# Fitting a helical minibinder to a Rothia cysteine methyltransferase

The starting design is a 77-residue minibinder that rests its first and third helices against a largely helical surface of its target, a cysteine methyltransferase from Rothia.

Target sequence: MDDVRVERVLRAVECIPDGSVATYGDIGNVTGESARVIGRVLALWGSTVPWWRVCNSKGEIPGHSAEALELWLADKLPIKAHGSLKLVECRVNVAALKDQVATVLDALESN

Starting binder: NKIKKFMAIRKEMAKIYHALKDRLAEILKNRTKEEAREAFKELKEEYARKVKEPLAKEFAEKTLAKFEKFLEKKLAQ

Folding the sequences together gives this model.
């Protein structure tokens, strides 16, 4: 996968505001990438972005539950009693995210 | 080009994150509360000197701030 596609995904994640989260499908909507590609990018580069703001449709990050929970609590994100995110309360506005990402990517490509 | 430069910075940030995570785990396992605080202070000073790239430096500072909050929470238990 080329560096432009990788950077687009990582920039989309960086643009998620404090207090908001996105699903893998939301990042897919913003970037044009499949959920599988997004998962691979975050497996390789997730440590460089706020990866805990990207979750599945259940509000979970399988394989990283304990670390994600600590980061969600530190960000005061709304959490269900069993430890998943209350997506209805914190899901990012996808249209606004898409516009922000387009602006950031345009700035990257200009000199 | 700009994208290749940013990817090189990303590689540095990933190395920094994983190194700091390993150092934090080591600090917490082998020290009293006061020793852990001093070791973490030294870690912050080390990375302030070591990291030159401005974006990676900012990332390291933010990561250290998060890890310091985690450290203090663990020491209070």
């Amino acid at each position: 996968m080329d560096d432009v596609r990788v950077e687009r995904v990582l920039r989309a994640v960086e643009c998620i505001p404090d207090g908001s989260v996105a699903t893998y499908g939301d990042i897919g909507n913003v970037t044009g990438e499949s959920a599988r590609v997004i998962g691979r990018v975050l497996a390789l580069w997730g440590s460089t972005v706020p990866w805990w703001r990207v979750c599945n449709s259940k509000g979970e990050i399988p394989g990283h539950s304990a670390e994600a929970l600590e980061l969600w609590l530190a960000d005061k994100l709304p959490i269900k009693a069993h430890g998943s995110l209350k997506l209805v309360e914190c899901r990012v506005n996808v249209a606004a995210l898409k516009d922000q990402v387009a602006t950031v990517l345009d700035a990257l490509e200009s000199n | 080009n700009k994208i290749k430069k940013f990817m090189a910075i990303r590689k540095e940030m990933a190395k920094i994150y994983h190194a700091l995570k390993d150092r934090l785990a080591e600090i917490l396992k082998n020290r009293t509360k006061e020793e852990a605080r001093e070791a973490f202070k030294e870690l912050k000073e080390e990375y302030a000197r070591k990291v030159k790239e401005p974006l990676a430096k900012e990332f390291a500072e933010k990561t250290l701030a998060k890890f310091e909050k985690f450290l203090e929470k663990k020491l209070a238990q």

On helix 1, binder M7, R10 and K11 gather around target W45, while binder Y17 and K21 reach target E67. Helix 3 meets target T48, W52 and E70. Every structure and outcome here is computed, and none comes from a measurement.

## Helix 2 and the surface around target W45 and T48

The first mutation, K33->A, alters a helix 2 lysine that has no lasting contact with the target. Given this mutation, the binder is predicted to bind about as well as before. Alanine makes no steady contact either, which probably explains the indifference, although binder F6 now touches target R11. The starting design remains the running best.

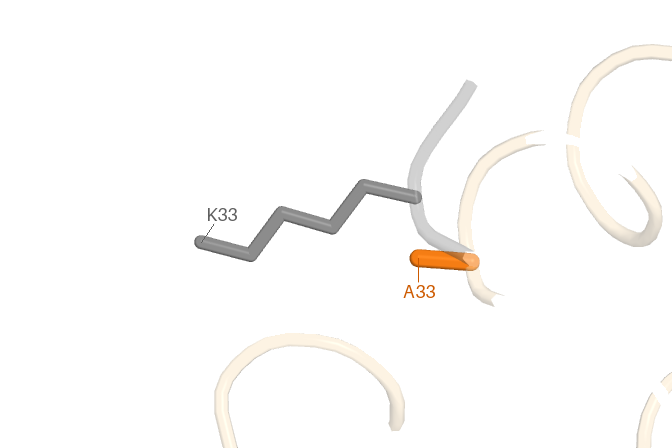
Binder K33->A, with the old side chain gray and the new one orange; target residues, blue in close-ups, are too distant to appear here. Here and below, any dashes link polar atoms that lie close in one sampled model; a bond that most other predictions lack is treated as absent in the text.

M13->H replaces a helix 1 methionine that lies against target T48. Incorporating it is predicted to reduce affinity. The mutant cannot be placed reliably on the target, so one can only infer that a rigid, polar ring fits this spot less well than a flexible, nonpolar chain.

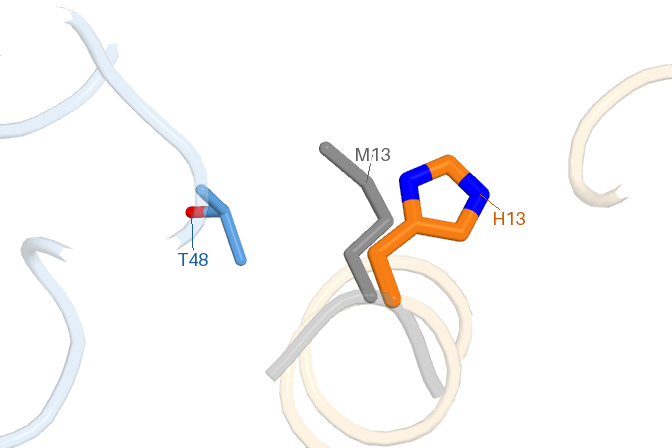
Binder M13->H beside target T48.

R10->N removes an arginine that forms salt bridges with target E7 and E14 and leans on target L10 and W45, close to the like charge of target R11. The thing to know about this mutation is that it weakens the predicted interaction. No dependable bound structure emerges, but a short, polar amide plausibly replaces neither the bridges nor the packing.

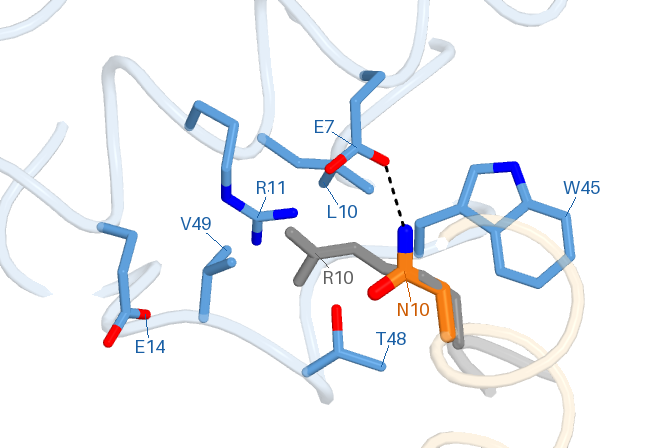
Binder R10->N among target E7, L10, R11, E14, W45, T48 and V49.

R10->Y puts an aromatic ring in place of the same bridging arginine. With this mutant, binding is expected to fall far below that of the running best. Its position on the target is uncertain; the ring may be too bulky for the space beside target L10 and W45.

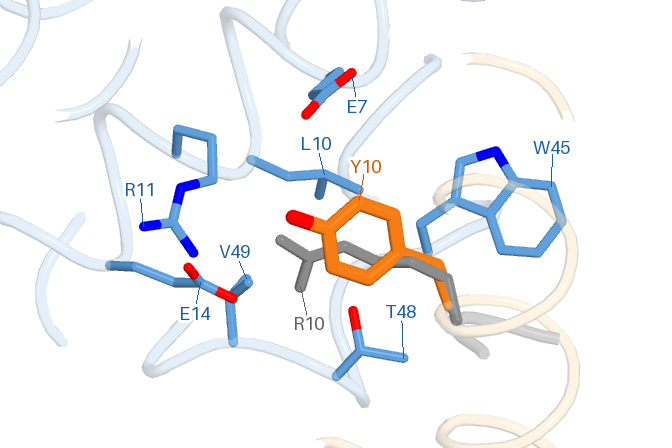
Binder R10->Y, with target residues including L10 and W45.

On helix 3, F59->H exchanges a phenylalanine resting on target T48 for a smaller, more polar ring. By the prediction, this is a gain for binding. Histidine rests on the same threonine, so the contacts do not explain the gain, though a polar ring may suit the hydroxyl-bearing surroundings. H59 is carried into the running best.

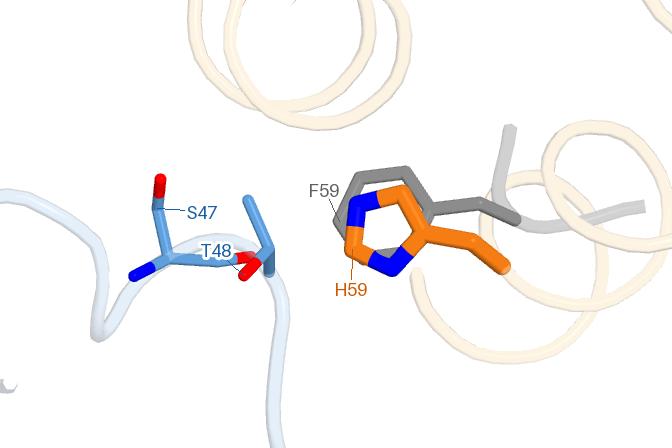
Binder F59->H beside target S47 and T48.

R10->T substitutes a small, branched side chain for the arginine spanning target E7 and E14. For predicted binding, it is likely a wash. Threonine gives up the salt bridges but hydrogen bonds to target E7 and fits against L10, W45 and T48, while binder A14 also meets target W45. These contacts seem to compensate. The running best keeps arginine.

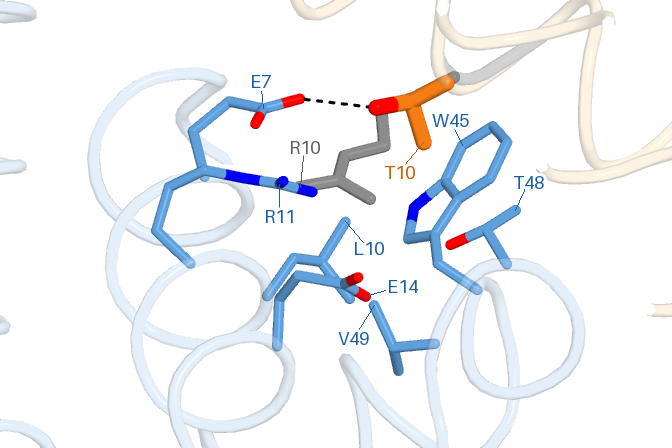
Binder R10->T, with target residues including E7, L10, W45 and T48.

## Along helix 1

K2->L changes a lysine that, in the running best, hydrogen bonds to the backbone of target A107. With leucine here, the binder is expected to bind much as it did. The new side chain lies against target L108 and N111, apparently an even trade of a hydrogen bond for packing.

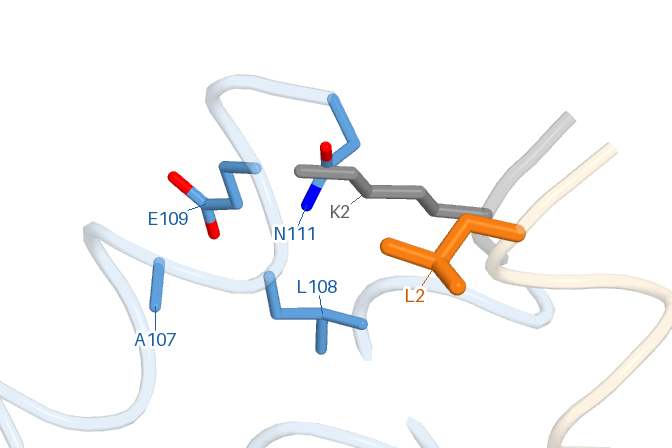
Binder K2->L near target A107, L108, E109 and N111.

I3->V trims a carbon from an isoleucine touching target D3, V4 and E7. Incorporating it is predicted to leave affinity about the same. Valine still meets target D3 and V4, suggesting that the extra reach to E7 contributes little.

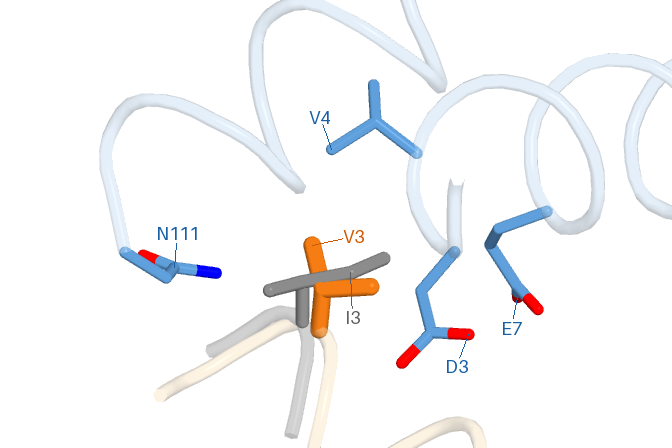
Binder I3->V near target D3, V4, E7 and N111.

R10->K keeps the positive charge facing target E7 and E14 but carries it on an amine. The main point about this mutation is that it greatly weakens the modelled interaction. No reliable binding arrangement is found. Charge alone appears insufficient, perhaps because lysine lacks the flat guanidinium group with which arginine can both pack and hydrogen bond in several directions.

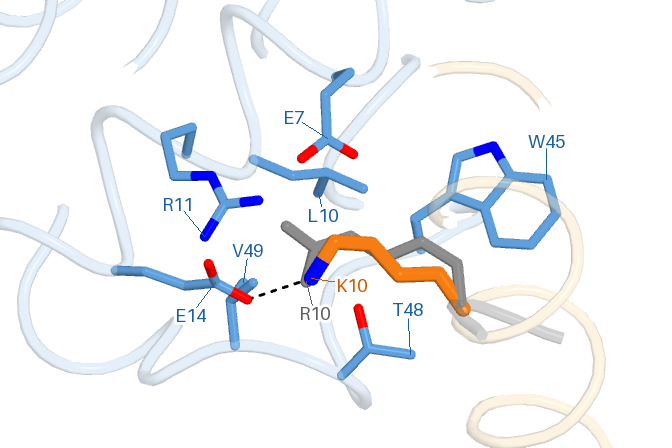
Binder R10->K, with target residues including E7, R11 and E14.

Y17->Q replaces a tyrosine lying against target S47 with a flexible amide. For this mutant, binding is expected to drop sharply relative to the running best. The complex is too uncertain to reveal new contacts, but the broad aromatic ring may provide support that glutamine cannot.

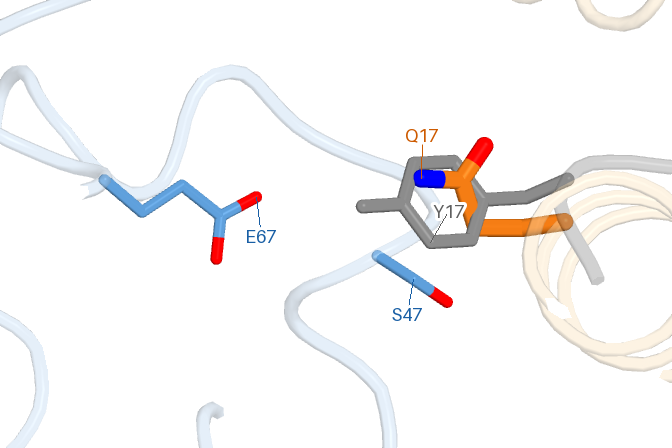
Binder Y17->Q beside target S47 and E67.

## Helix 3 and the neighboring helix 1 contacts

K66->S shortens a helix 3 lysine that only grazes target W52 and L71. It is likely a large improvement in predicted binding. Serine settles against target W52. Elsewhere, binder Y17 gains a hydrogen bond to target W51, binder H18 meets target S47 and binder K69 meets target A74, although binder K73 loses its salt bridge to target E70. Removing a long, charged side chain may let both helices seat more closely. S66 joins H59 in the running best.

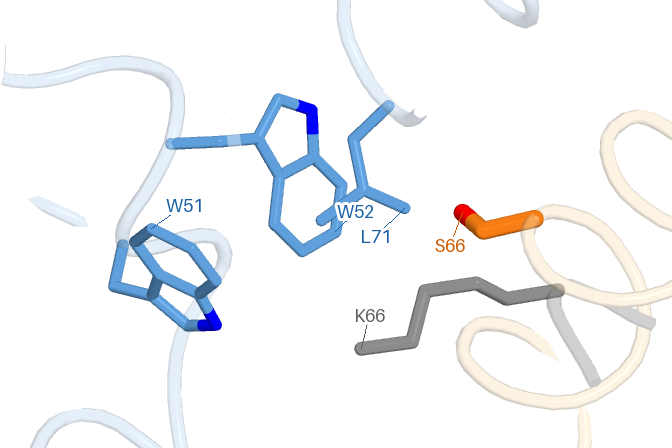
Binder K66->S beside target W51, W52 and L71.

K69->E reverses the charge of a lysine that touches target A74 and pairs with target D75. Incorporating it is expected to lower affinity. Glutamate keeps the A74 contact but loses the salt bridge, and probably repels D75. Binder S66 also parts from target W52, and a salt bridge between binder K74 and target E70 disappears.

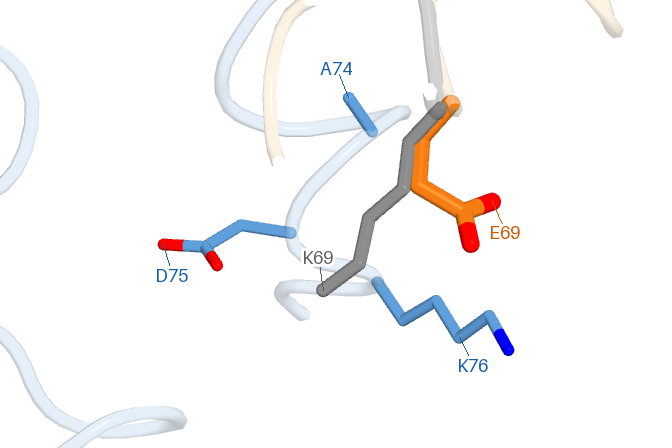
Binder K69->E near target A74, D75 and K76.

Back on helix 1, M7->I introduces branching where methionine contacts target D3 and W45. What matters about this mutation is that it weakens the computed interaction. Isoleucine touches only D3, presumably lacking the reach for the tryptophan. Binder F6 picks up target E7, but binder H59 loses a hydrogen bond that it makes to the backbone of target S47 in the running best.

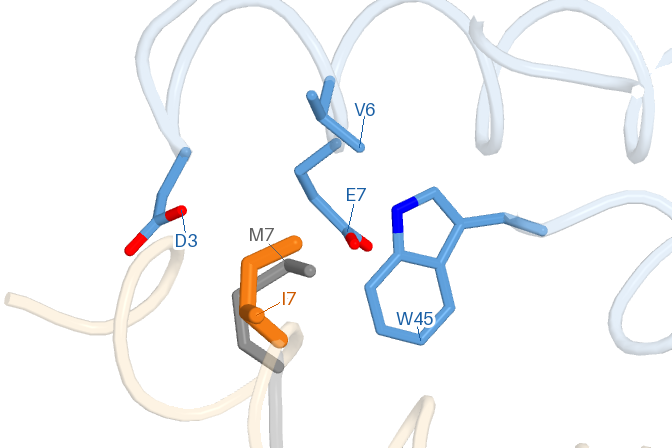
Binder M7->I among target D3, V6, E7 and W45.

Y17->R replaces a tyrosine that now rests on target S47 and hydrogen bonds to target W51 and E67. With this mutant, binding is expected to decrease steeply from the running best. Arginine keeps the S47 contact and forms a salt bridge with E67, but the W51 bond is gone. Binder H18 and S66 lose their packing, and binder R10 loses its bond to the backbone of target T48. As with glutamine, a flexible polar chain seems a poor substitute for the ring.

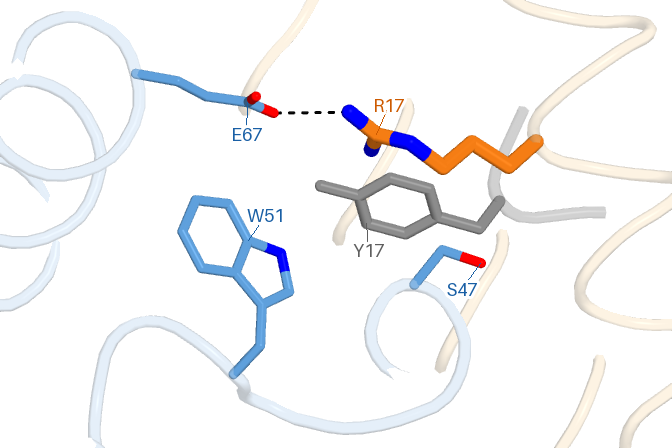
Binder Y17->R beside target S47, W51 and E67.

On helix 3, F70->V shrinks a phenylalanine that lies against target E70. The prediction makes it a major improvement. Valine contacts target L71 and A74 instead. A compact hydrophobic group on these nonpolar neighbors is plausibly a better match than a large ring against a glutamate. V70 is carried forward with H59 and S66.

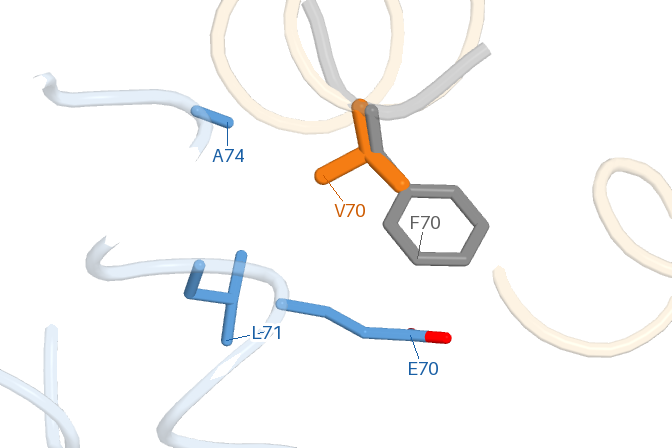
Binder F70->V beside target E70, L71 and A74.

## Helix 1 on and off the contact face

F6->L swaps a ring touching target L108 for an aliphatic side chain. As modelled, this is a non-event for binding. Leucine meets target E7 instead, and binder K2 gains a hydrogen bond to the backbone of target N111. This position seems to accept either hydrophobic shape, and phenylalanine stays.

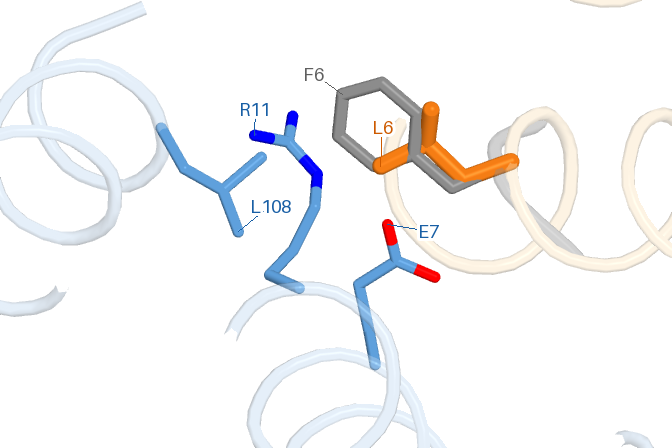
Binder F6->L near target E7, R11 and L108.

R10->S shortens the arginine that bridges target E7 and E14, lies against target L10, W45 and T48, and now hydrogen bonds to T48 as well. It is likely a severe setback for predicted binding. Serine retains only the W45 contact. Binder F6 meets target E7 and binder K62 pairs with target E14, evidently without making up the loss. Threonine's extra methyl group may preserve packing that serine cannot, though the two are compared in different backgrounds.

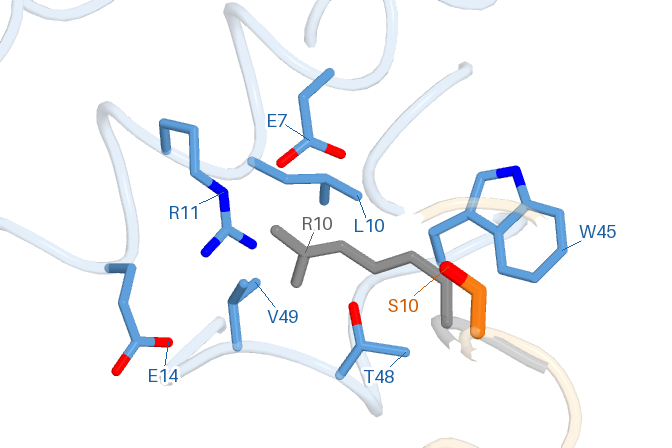
Binder R10->S, with target residues including E7, E14, W45 and T48.

A8->E adds a negative charge at a helix 1 position with no steady target partner. Given this mutation, the binder is predicted to bind essentially no differently. Glutamate also stays clear of the target, probably facing solvent, and is not carried forward.

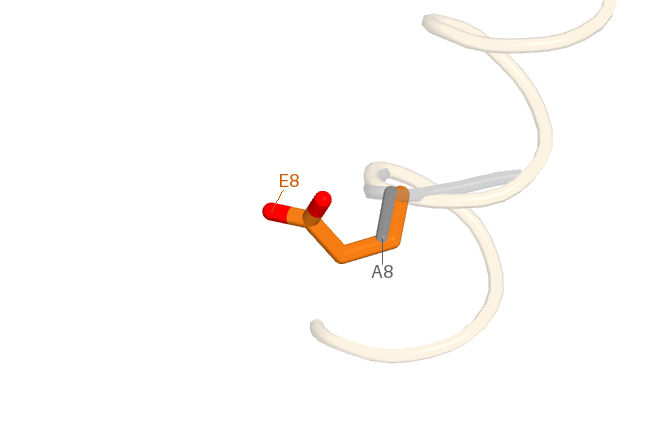
Binder A8->E, with no target residue near enough to be drawn.

## The interface as a whole

The best design overall combines F59->H, K66->S and F70->V. It is predicted to bind far better than the starting design, and its interface is modelled with confidence.

Final binder: NKIKKFMAIRKEMAKIYHALKDRLAEILKNRTKEEAREAFKELKEEYARKVKEPLAKEHAEKTLASFEKVLEKKLAQ

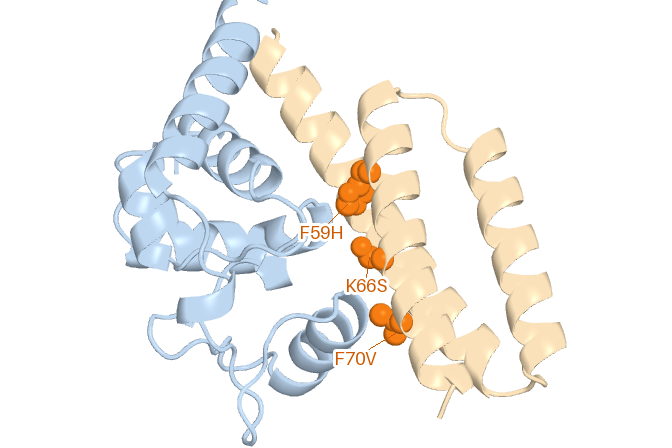
The final complex, with the target pale blue, the binder pale orange and the side chains that differ from the start as orange spheres.

On helix 1, the predictions favor a long, flexible M7 reaching target W45, methionine over histidine at position 13 beside target T48, and an aromatic Y17 whose hydroxyl can bond to target W51 and E67. Binder position 10 appears to need both polar bonding and packing: arginine supplies them, and threonine is the only tested replacement that keeps level. The mutations tried at binder positions 2, 3, 6, 8 and 33 matter little.

On helix 3, the predictions favor smaller side chains at the improved sites: H59 beside target S47 and T48, S66 against target W52, and hydrophobic V70 on target L71 and A74. They also favor a positive K69 opposite target D75. They argue against an acid at binder position 69, the bulkier lysine at 66 and phenylalanine at 70, and loss of the ring at 17, and they caution against treating R10->K or M7->I as safe merely because the side chains look alike.